Target: Ribonuclease VapC

Target sequence: MKYLVDTNVWLELLLDRERAESVRAFLDHHAGHDLALTEFSLYPIGLILTRLDKGVLFAEFIHDVFLNAGVRRLVLDAEHLSRIPAVMSQFHLDFDDAYQYVAAEAHDLVLVSFDADFDRTERGRSTPEQVVKRPSEEA

Starting minibinder sequence: MSREDRELLERLLRRLAREAERAARRGPLAELAARMAARGFFERLRERGIAREFVRGIRRSRSRALREFFERYQERRRAYGEPPEEE

Here is the predicted structure of the unmutated complex.
């Protein structure tokens, strides 16, 4: 696992928003076993898609990502969950962002996100475009 | 159909062929990406009333990867209870 892909990146793809092409390019360049997605992200994705009458798309997404591509599903244990309030205070993040930050930290993952709030953090984030344009480190 | 419609159709055919060729060489994430692109292209083309012409363009394409991708795409839609992209 190398990358934790944030909720907003998946939604950009699934809702075919203006940056969807950068997400598709990112997916074209990475193996599924190198990607992770938190269980926490699935709930807002499922909620948004079903409210838009796109439940079929949600079912397809789950099958593609976990069954076909082998993207890793992450769940924080109680010890990591208990760190969320401190992370919120330290970096001025909301709960959702702090959850993703703790998950990325716990697994030493690069956070891939469109949310600039992560730029305040020690680990930062990369956009999908930034990761595509940075080929594998050779040295 | 209009000149603008023909130009859009040709552009989207080329783009989808590139996505399909990547999917054939890479893995399941490239397939997911190609399918999301196809969904977006069909939505746009249905709004303009030229989705059937796009299907004809796919079926006449010299790209084997695109034709085979489209067969998988239609099979997935059927498996999930969605109507095929055909008209």

All structures and binding changes here were computed predictions, not measurements.

## Variant 1: positions 15 and 80

Arg15→Tyr in binder helix 1 and Tyr80→Gln in helix 4 left predicted binding about the same. Tyr15 gave up a salt bridge with target Glu21 and a like-charge encounter with Arg24, instead packing against both and hydrogen-bonding to Arg24. Gln80 still touched target Val56 and Glu60 but lost Ala59. Gains and losses may have cancelled, and the starting sequence remained the working design.

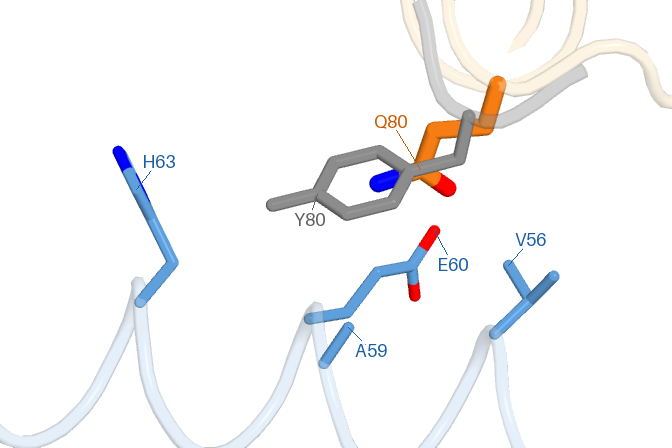
Tyr80→Gln beside target Val56, Ala59 and Glu60, with the old side chain gray, the new one orange and target residues blue. Here and below, any dashes link polar atoms that lie close in one sampled model; the text goes by what most predictions agree on, which may be fewer bonds.

## Variant 2: positions 29 and 40

With Leu29→Tyr and Gly40→Lys, both in helix 2, the modelled interaction got weaker. Leu29 had nestled among target Leu27, Gly32, Leu35 and Ala69; tyrosine reached Trp10 but lost Gly32 and Leu35. Lys40 formed a salt bridge with target Asp16, which glycine had only grazed, and helix 1's charge pairs rearranged. Either replacement could have been responsible, and neither was kept.

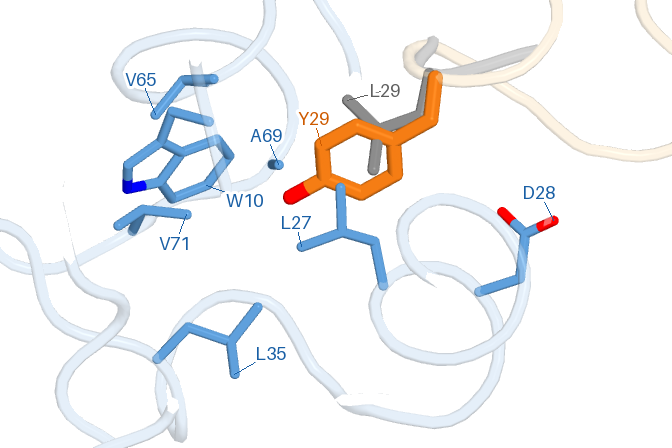
Leu29→Tyr near target Trp10, Leu27 and Ala69, with the old binder laid onto the new pose.

## Variant 3: positions 19 and 76

Glu19→Lys in helix 1 and Arg76→Asp in helix 4 were predicted to weaken binding greatly. Glu19 had lain near the like-charged target Asp28, while Arg76 had bridged target Glu60 and Asp64. The variant could not be placed reliably and was dropped. Aspartate facing two acids was a plausible cause, though it was not tested alone.

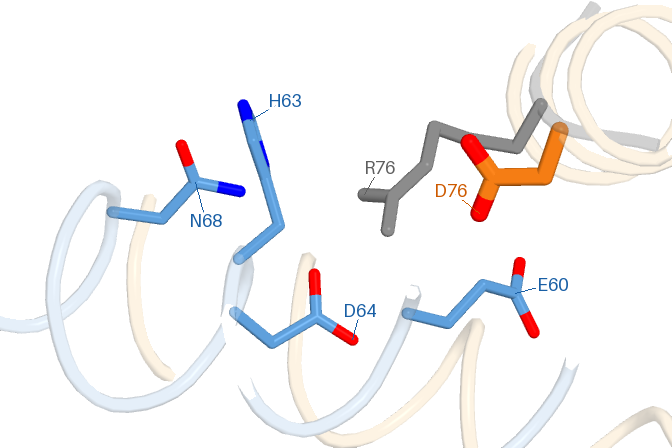
Arg76→Asp near target Glu60 and Asp64, with the variant laid onto the earlier design's pose.

## Variant 4: positions 12 and 15

Leu12→Tyr and Arg15→Lys, both in helix 1, strengthened the modelled interaction and entered the working design. Neither residue at position 12 touched the target consistently. Lys15 kept the salt bridge to target Glu21 without arginine's close approach to Arg24. New bridges joined binder Glu19 to target Arg24 and binder Arg44 to target Asp16. Easing repulsion while preserving attraction may have helped, but the two replacements' effects could not be separated.

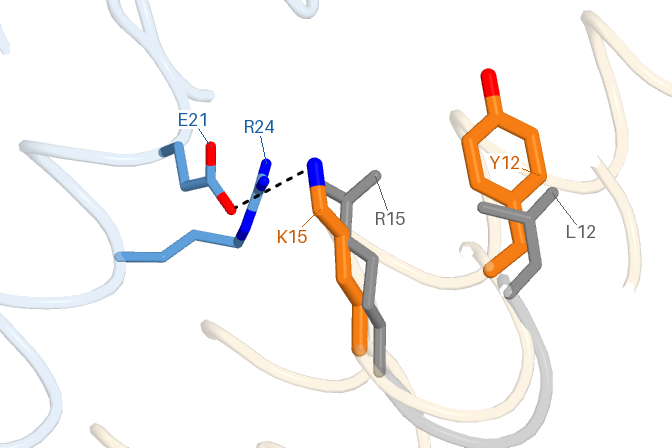
Arg15→Lys and Leu12→Tyr with target Glu21 and Arg24.

## Variant 5: position 28

Predicted binding became much weaker with Pro28→Leu, early in helix 2. Proline had rested against target Asn68 and Ala69, whereas the leucine variant found no dependable placement. The compact, rigid ring may have suited both that surface and the start of the helix. Proline stayed.

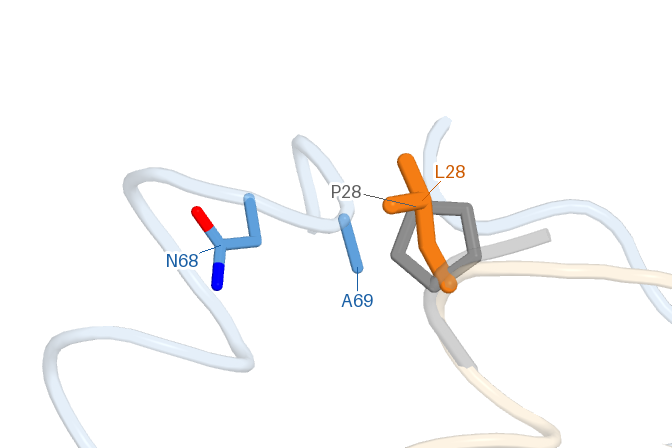
Pro28→Leu beside target Asn68 and Ala69.

## Variant 6: positions 44 and 76

Arg44→Glu in helix 2 and Arg76→Ser in helix 4 made the modelled interaction far weaker. Glu44 lost the salt bridge to target Asp16, and Ser76 offered only a hydrogen bond to target Glu60 in place of bridges to Glu60 and Asp64. Losing positive charge opposite these acids probably mattered, although each site's share was unclear. Both arginines were retained.

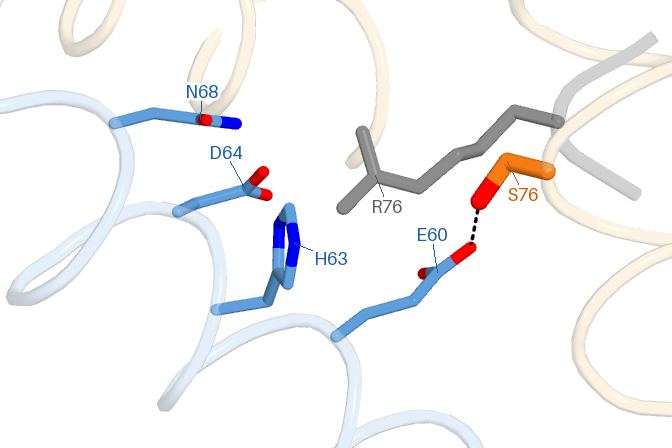
Arg76→Ser opposite target Glu60 and Asp64.

## Variant 7: position 22

Arg22→Met in helix 1 was predicted to strengthen binding and was carried forward. Arginine had both leaned on target Asp28 and formed a salt bridge with it; methionine kept only the packing. The bridge was apparently dispensable, but the contacts did not explain the gain.

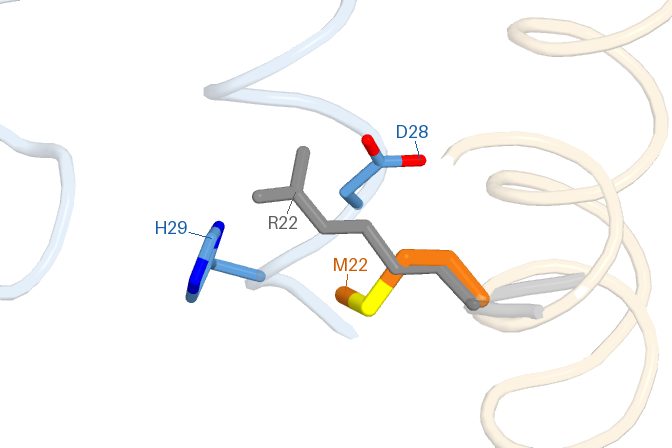
Arg22→Met beside target Asp28 and His29.

## Variant 8: positions 29 and 44

After Leu29→Val and Arg44→Pro in helix 2, the modelled interaction got much weaker. The shorter valine still met target Leu27 and Leu35 but no longer reached Gly32 or Ala69. Proline removed the bridge to target Asp16 and may have strained the helix. A new bridge from binder Arg35 to target Glu60 evidently did not compensate, and the pair was discarded.

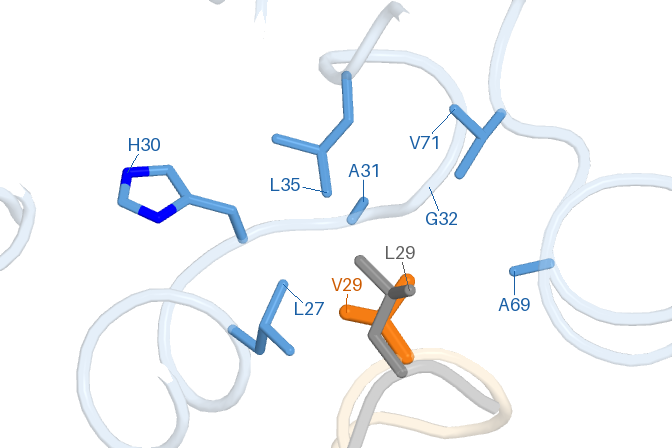
Leu29→Val among target Leu27, Gly32, Leu35 and Ala69.

## Variant 9: position 29

Leu29→Tyr, this time alone, sharply weakened predicted binding. Leucine had occupied the largely nonpolar patch around target Leu27, Leu35 and Ala69; with tyrosine, no trustworthy bound arrangement emerged. Consistent with variant 2, the larger, polar-tipped ring seemed a poor fit, and leucine remained.

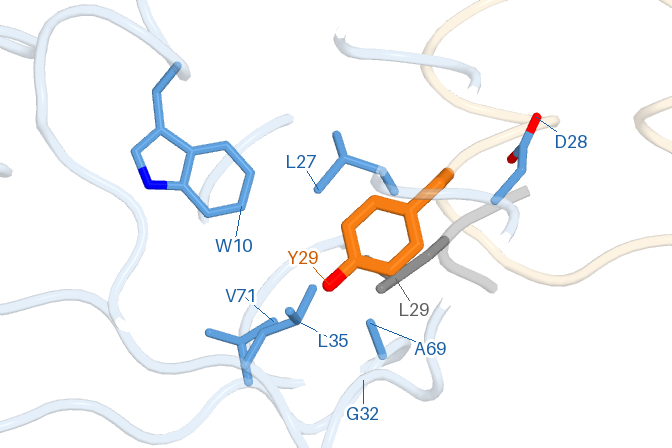
Leu29→Tyr among target Trp10, Leu27, Leu35 and Ala69.

## Variant 10: positions 26 and 33

Combining Arg26→Lys in helix 1 with Ala33→Trp in helix 2 gave a far weaker modelled interaction. Lysine lost arginine's hydrogen bond to the backbone of target Asp28. Tryptophan added target Leu13 to alanine's contacts with Arg24 and Leu27, but binder Lys15 and Met22 lost hold of target Glu21 and Asp28, respectively. Despite other gains along helix 2, the bulky ring may have displaced helix 1. Neither replacement was isolated or kept.

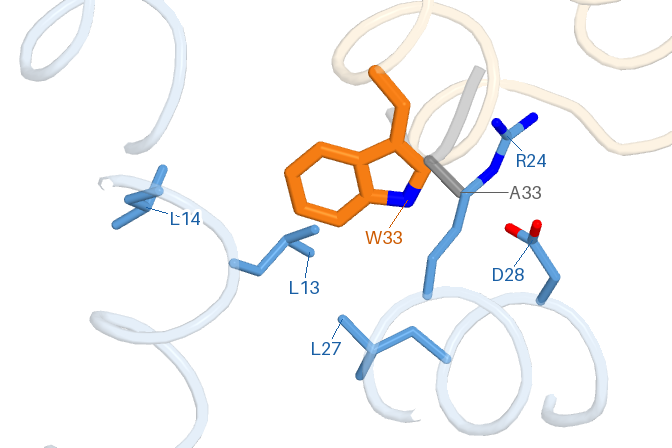
Ala33→Trp near target Leu13, Arg24 and Leu27.

## Variant 11: position 40

Gly40→Arg in helix 2 was predicted to weaken binding greatly. Where glycine had hardly reached target Asp16, arginine lay against it and formed a salt bridge. However, the bridges from binder Arg44 to Asp16 and binder Glu19 to target Arg24 disappeared. The new arginine may have competed with Arg44, one helical turn away. Glycine was retained.

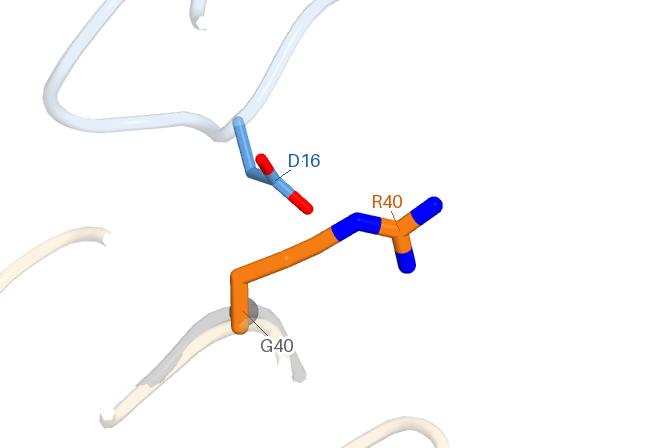
Gly40→Arg beside target Asp16.

## Variant 12: position 26

The modelled interaction got much weaker with Arg26→Leu in helix 1. Leucine's side chain could not hydrogen-bond to the backbone of target Asp28 and merely brushed that residue. Lysine had also missed this bond, suggesting a need for arginine's reach and hydrogen-bonding geometry. The working design stood.

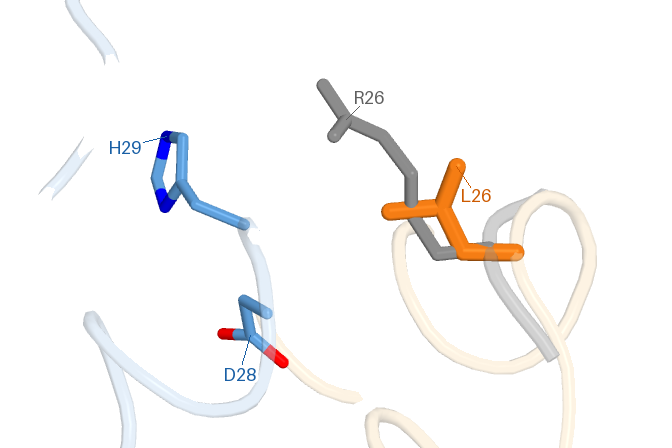
Arg26→Leu near target Asp28 and His29.

## Variant 13: position 32

Leu32→Asn in helix 2 made predicted binding far weaker. Asparagine preserved leucine's contact with target Asp64 and added a hydrogen bond, but the binder shifted and its Met36 lost touch with target Leu14. A small polar group was probably a poor substitute for nonpolar bulk here, and it was not adopted.

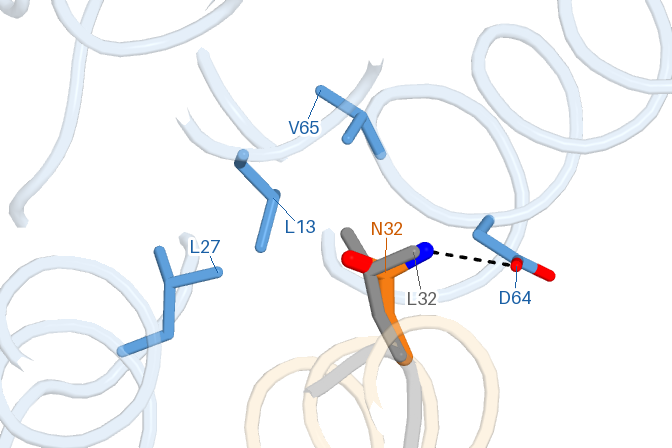
Leu32→Asn among target Leu13, Leu27, Asp64 and Val65.

## Variant 14: position 32

With Leu32→Phe at the same site, the modelled interaction got stronger. Leucine had contacted only target Asp64, while phenylalanine also reached Leu13, Leu27, Phe61 and Val65, apparently filling a hydrophobic hollow. Binder Arg35 and Glu43 gained salt bridges to target Glu60 and Lys54, respectively, although binder Leu29 and Met36 lost target Gly32 and Leu14. Phe32 joined the working design.

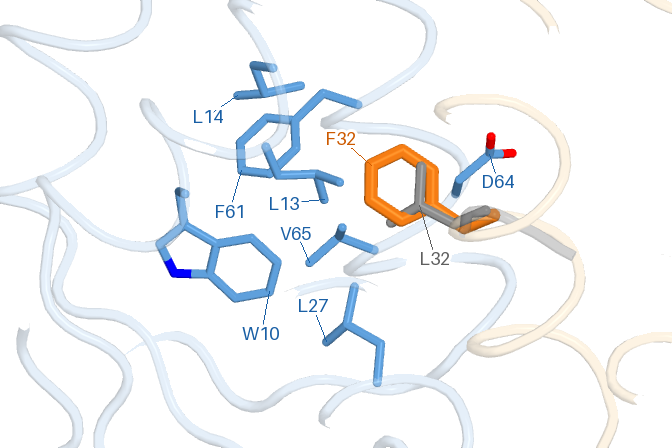
Leu32→Phe among target Leu13, Leu27, Phe61, Asp64 and Val65.

## Variant 15: position 29

Leu29→His in helix 2 brought a large weakening of predicted binding. Histidine exchanged leucine's packing against target Leu27, Leu35 and Ala69 for a backbone hydrogen bond to His30 and contact with Ala31. These target loop contacts seemingly could not replace hydrophobic burial, and leucine stayed.

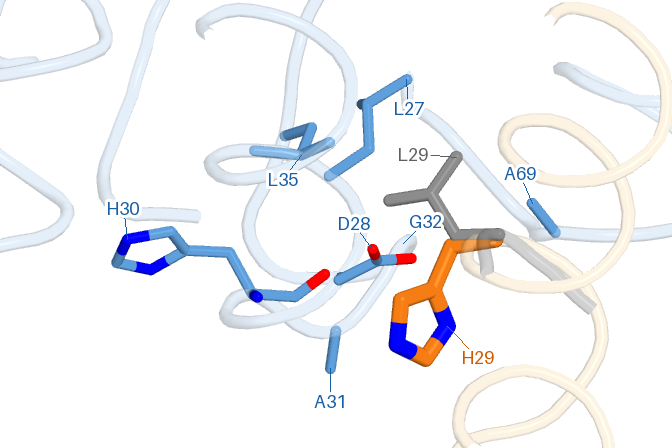
Leu29→His near target Leu27, His30, Ala31 and Leu35.

## Variant 16: position 39

Arg39→Pro, within helix 2, left the modelled interaction far weaker. Arginine had rested on target Leu57 and paired with Glu60. The proline variant had no reliable docking position and was set aside. Proline removed the charge and, lacking a backbone amide hydrogen, probably disrupted the helix too.

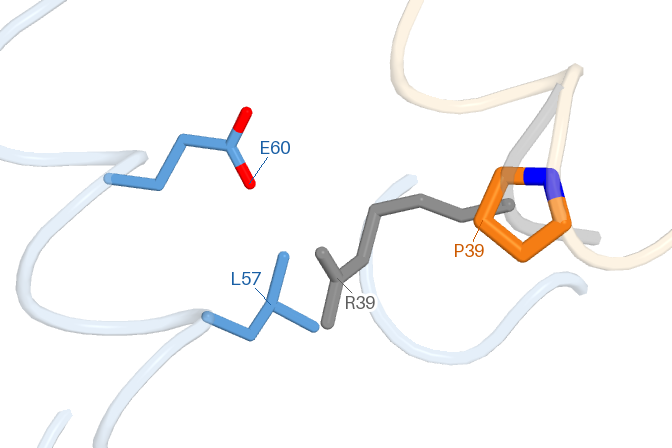
Arg39→Pro beside target Leu57 and Glu60.

## Final design

The best design carried Leu12→Tyr, Arg15→Lys, Arg22→Met and Leu32→Phe. It was predicted to bind far more strongly than the start, with a confidently modelled interface.

Final sequence: MSREDRELLERYLRKLAREAEMAARRGPLAEFAARMAARGFFERLRERGIAREFVRGIRRSRSRALREFFERYQERRRAYGEPPEEE

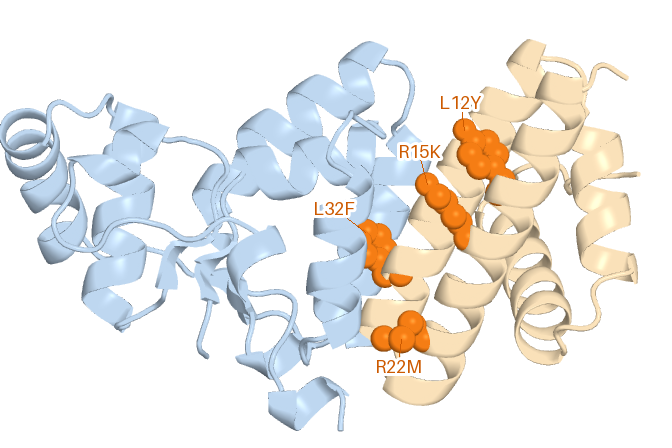
The whole final complex, with the target pale blue, the binder pale orange and side chains differing from the start as orange spheres.

## What the predictions favored

The predictions favored a nonpolar center on binder helix 2: compact Pro28 against target Asn68 and Ala69, aliphatic Leu29 against target Leu27 and Leu35, and aromatic Phe32 reaching target Leu13, Phe61 and Val65. Binder Ala33, Met36, Ala37 and Tyr80 extended the packing, and methionine was preferred to arginine at position 22.

Complementary charges surrounded this center. Binder Arg35, Arg39 and Arg76 faced the target's acidic Glu60 and Asp64 patch, while binder Lys15, Glu19, Glu43 and Arg44 paired with target Glu21, Arg24, Lys54 and Asp16, respectively. Arginine was also favored at position 26, although its hydrogen bond was not among the final contacts.

The predictions argued against polar side chains at binder positions 29 and 32, arginine at 40 and proline in the middle of helix 2. Less certainly, because the replacements came in pairs, they disfavored valine at 29, bulk at 33 and loss of positive charge at 44 or 76. An added hydrogen bond or salt bridge did not improve predicted binding when it came at the expense of established contacts.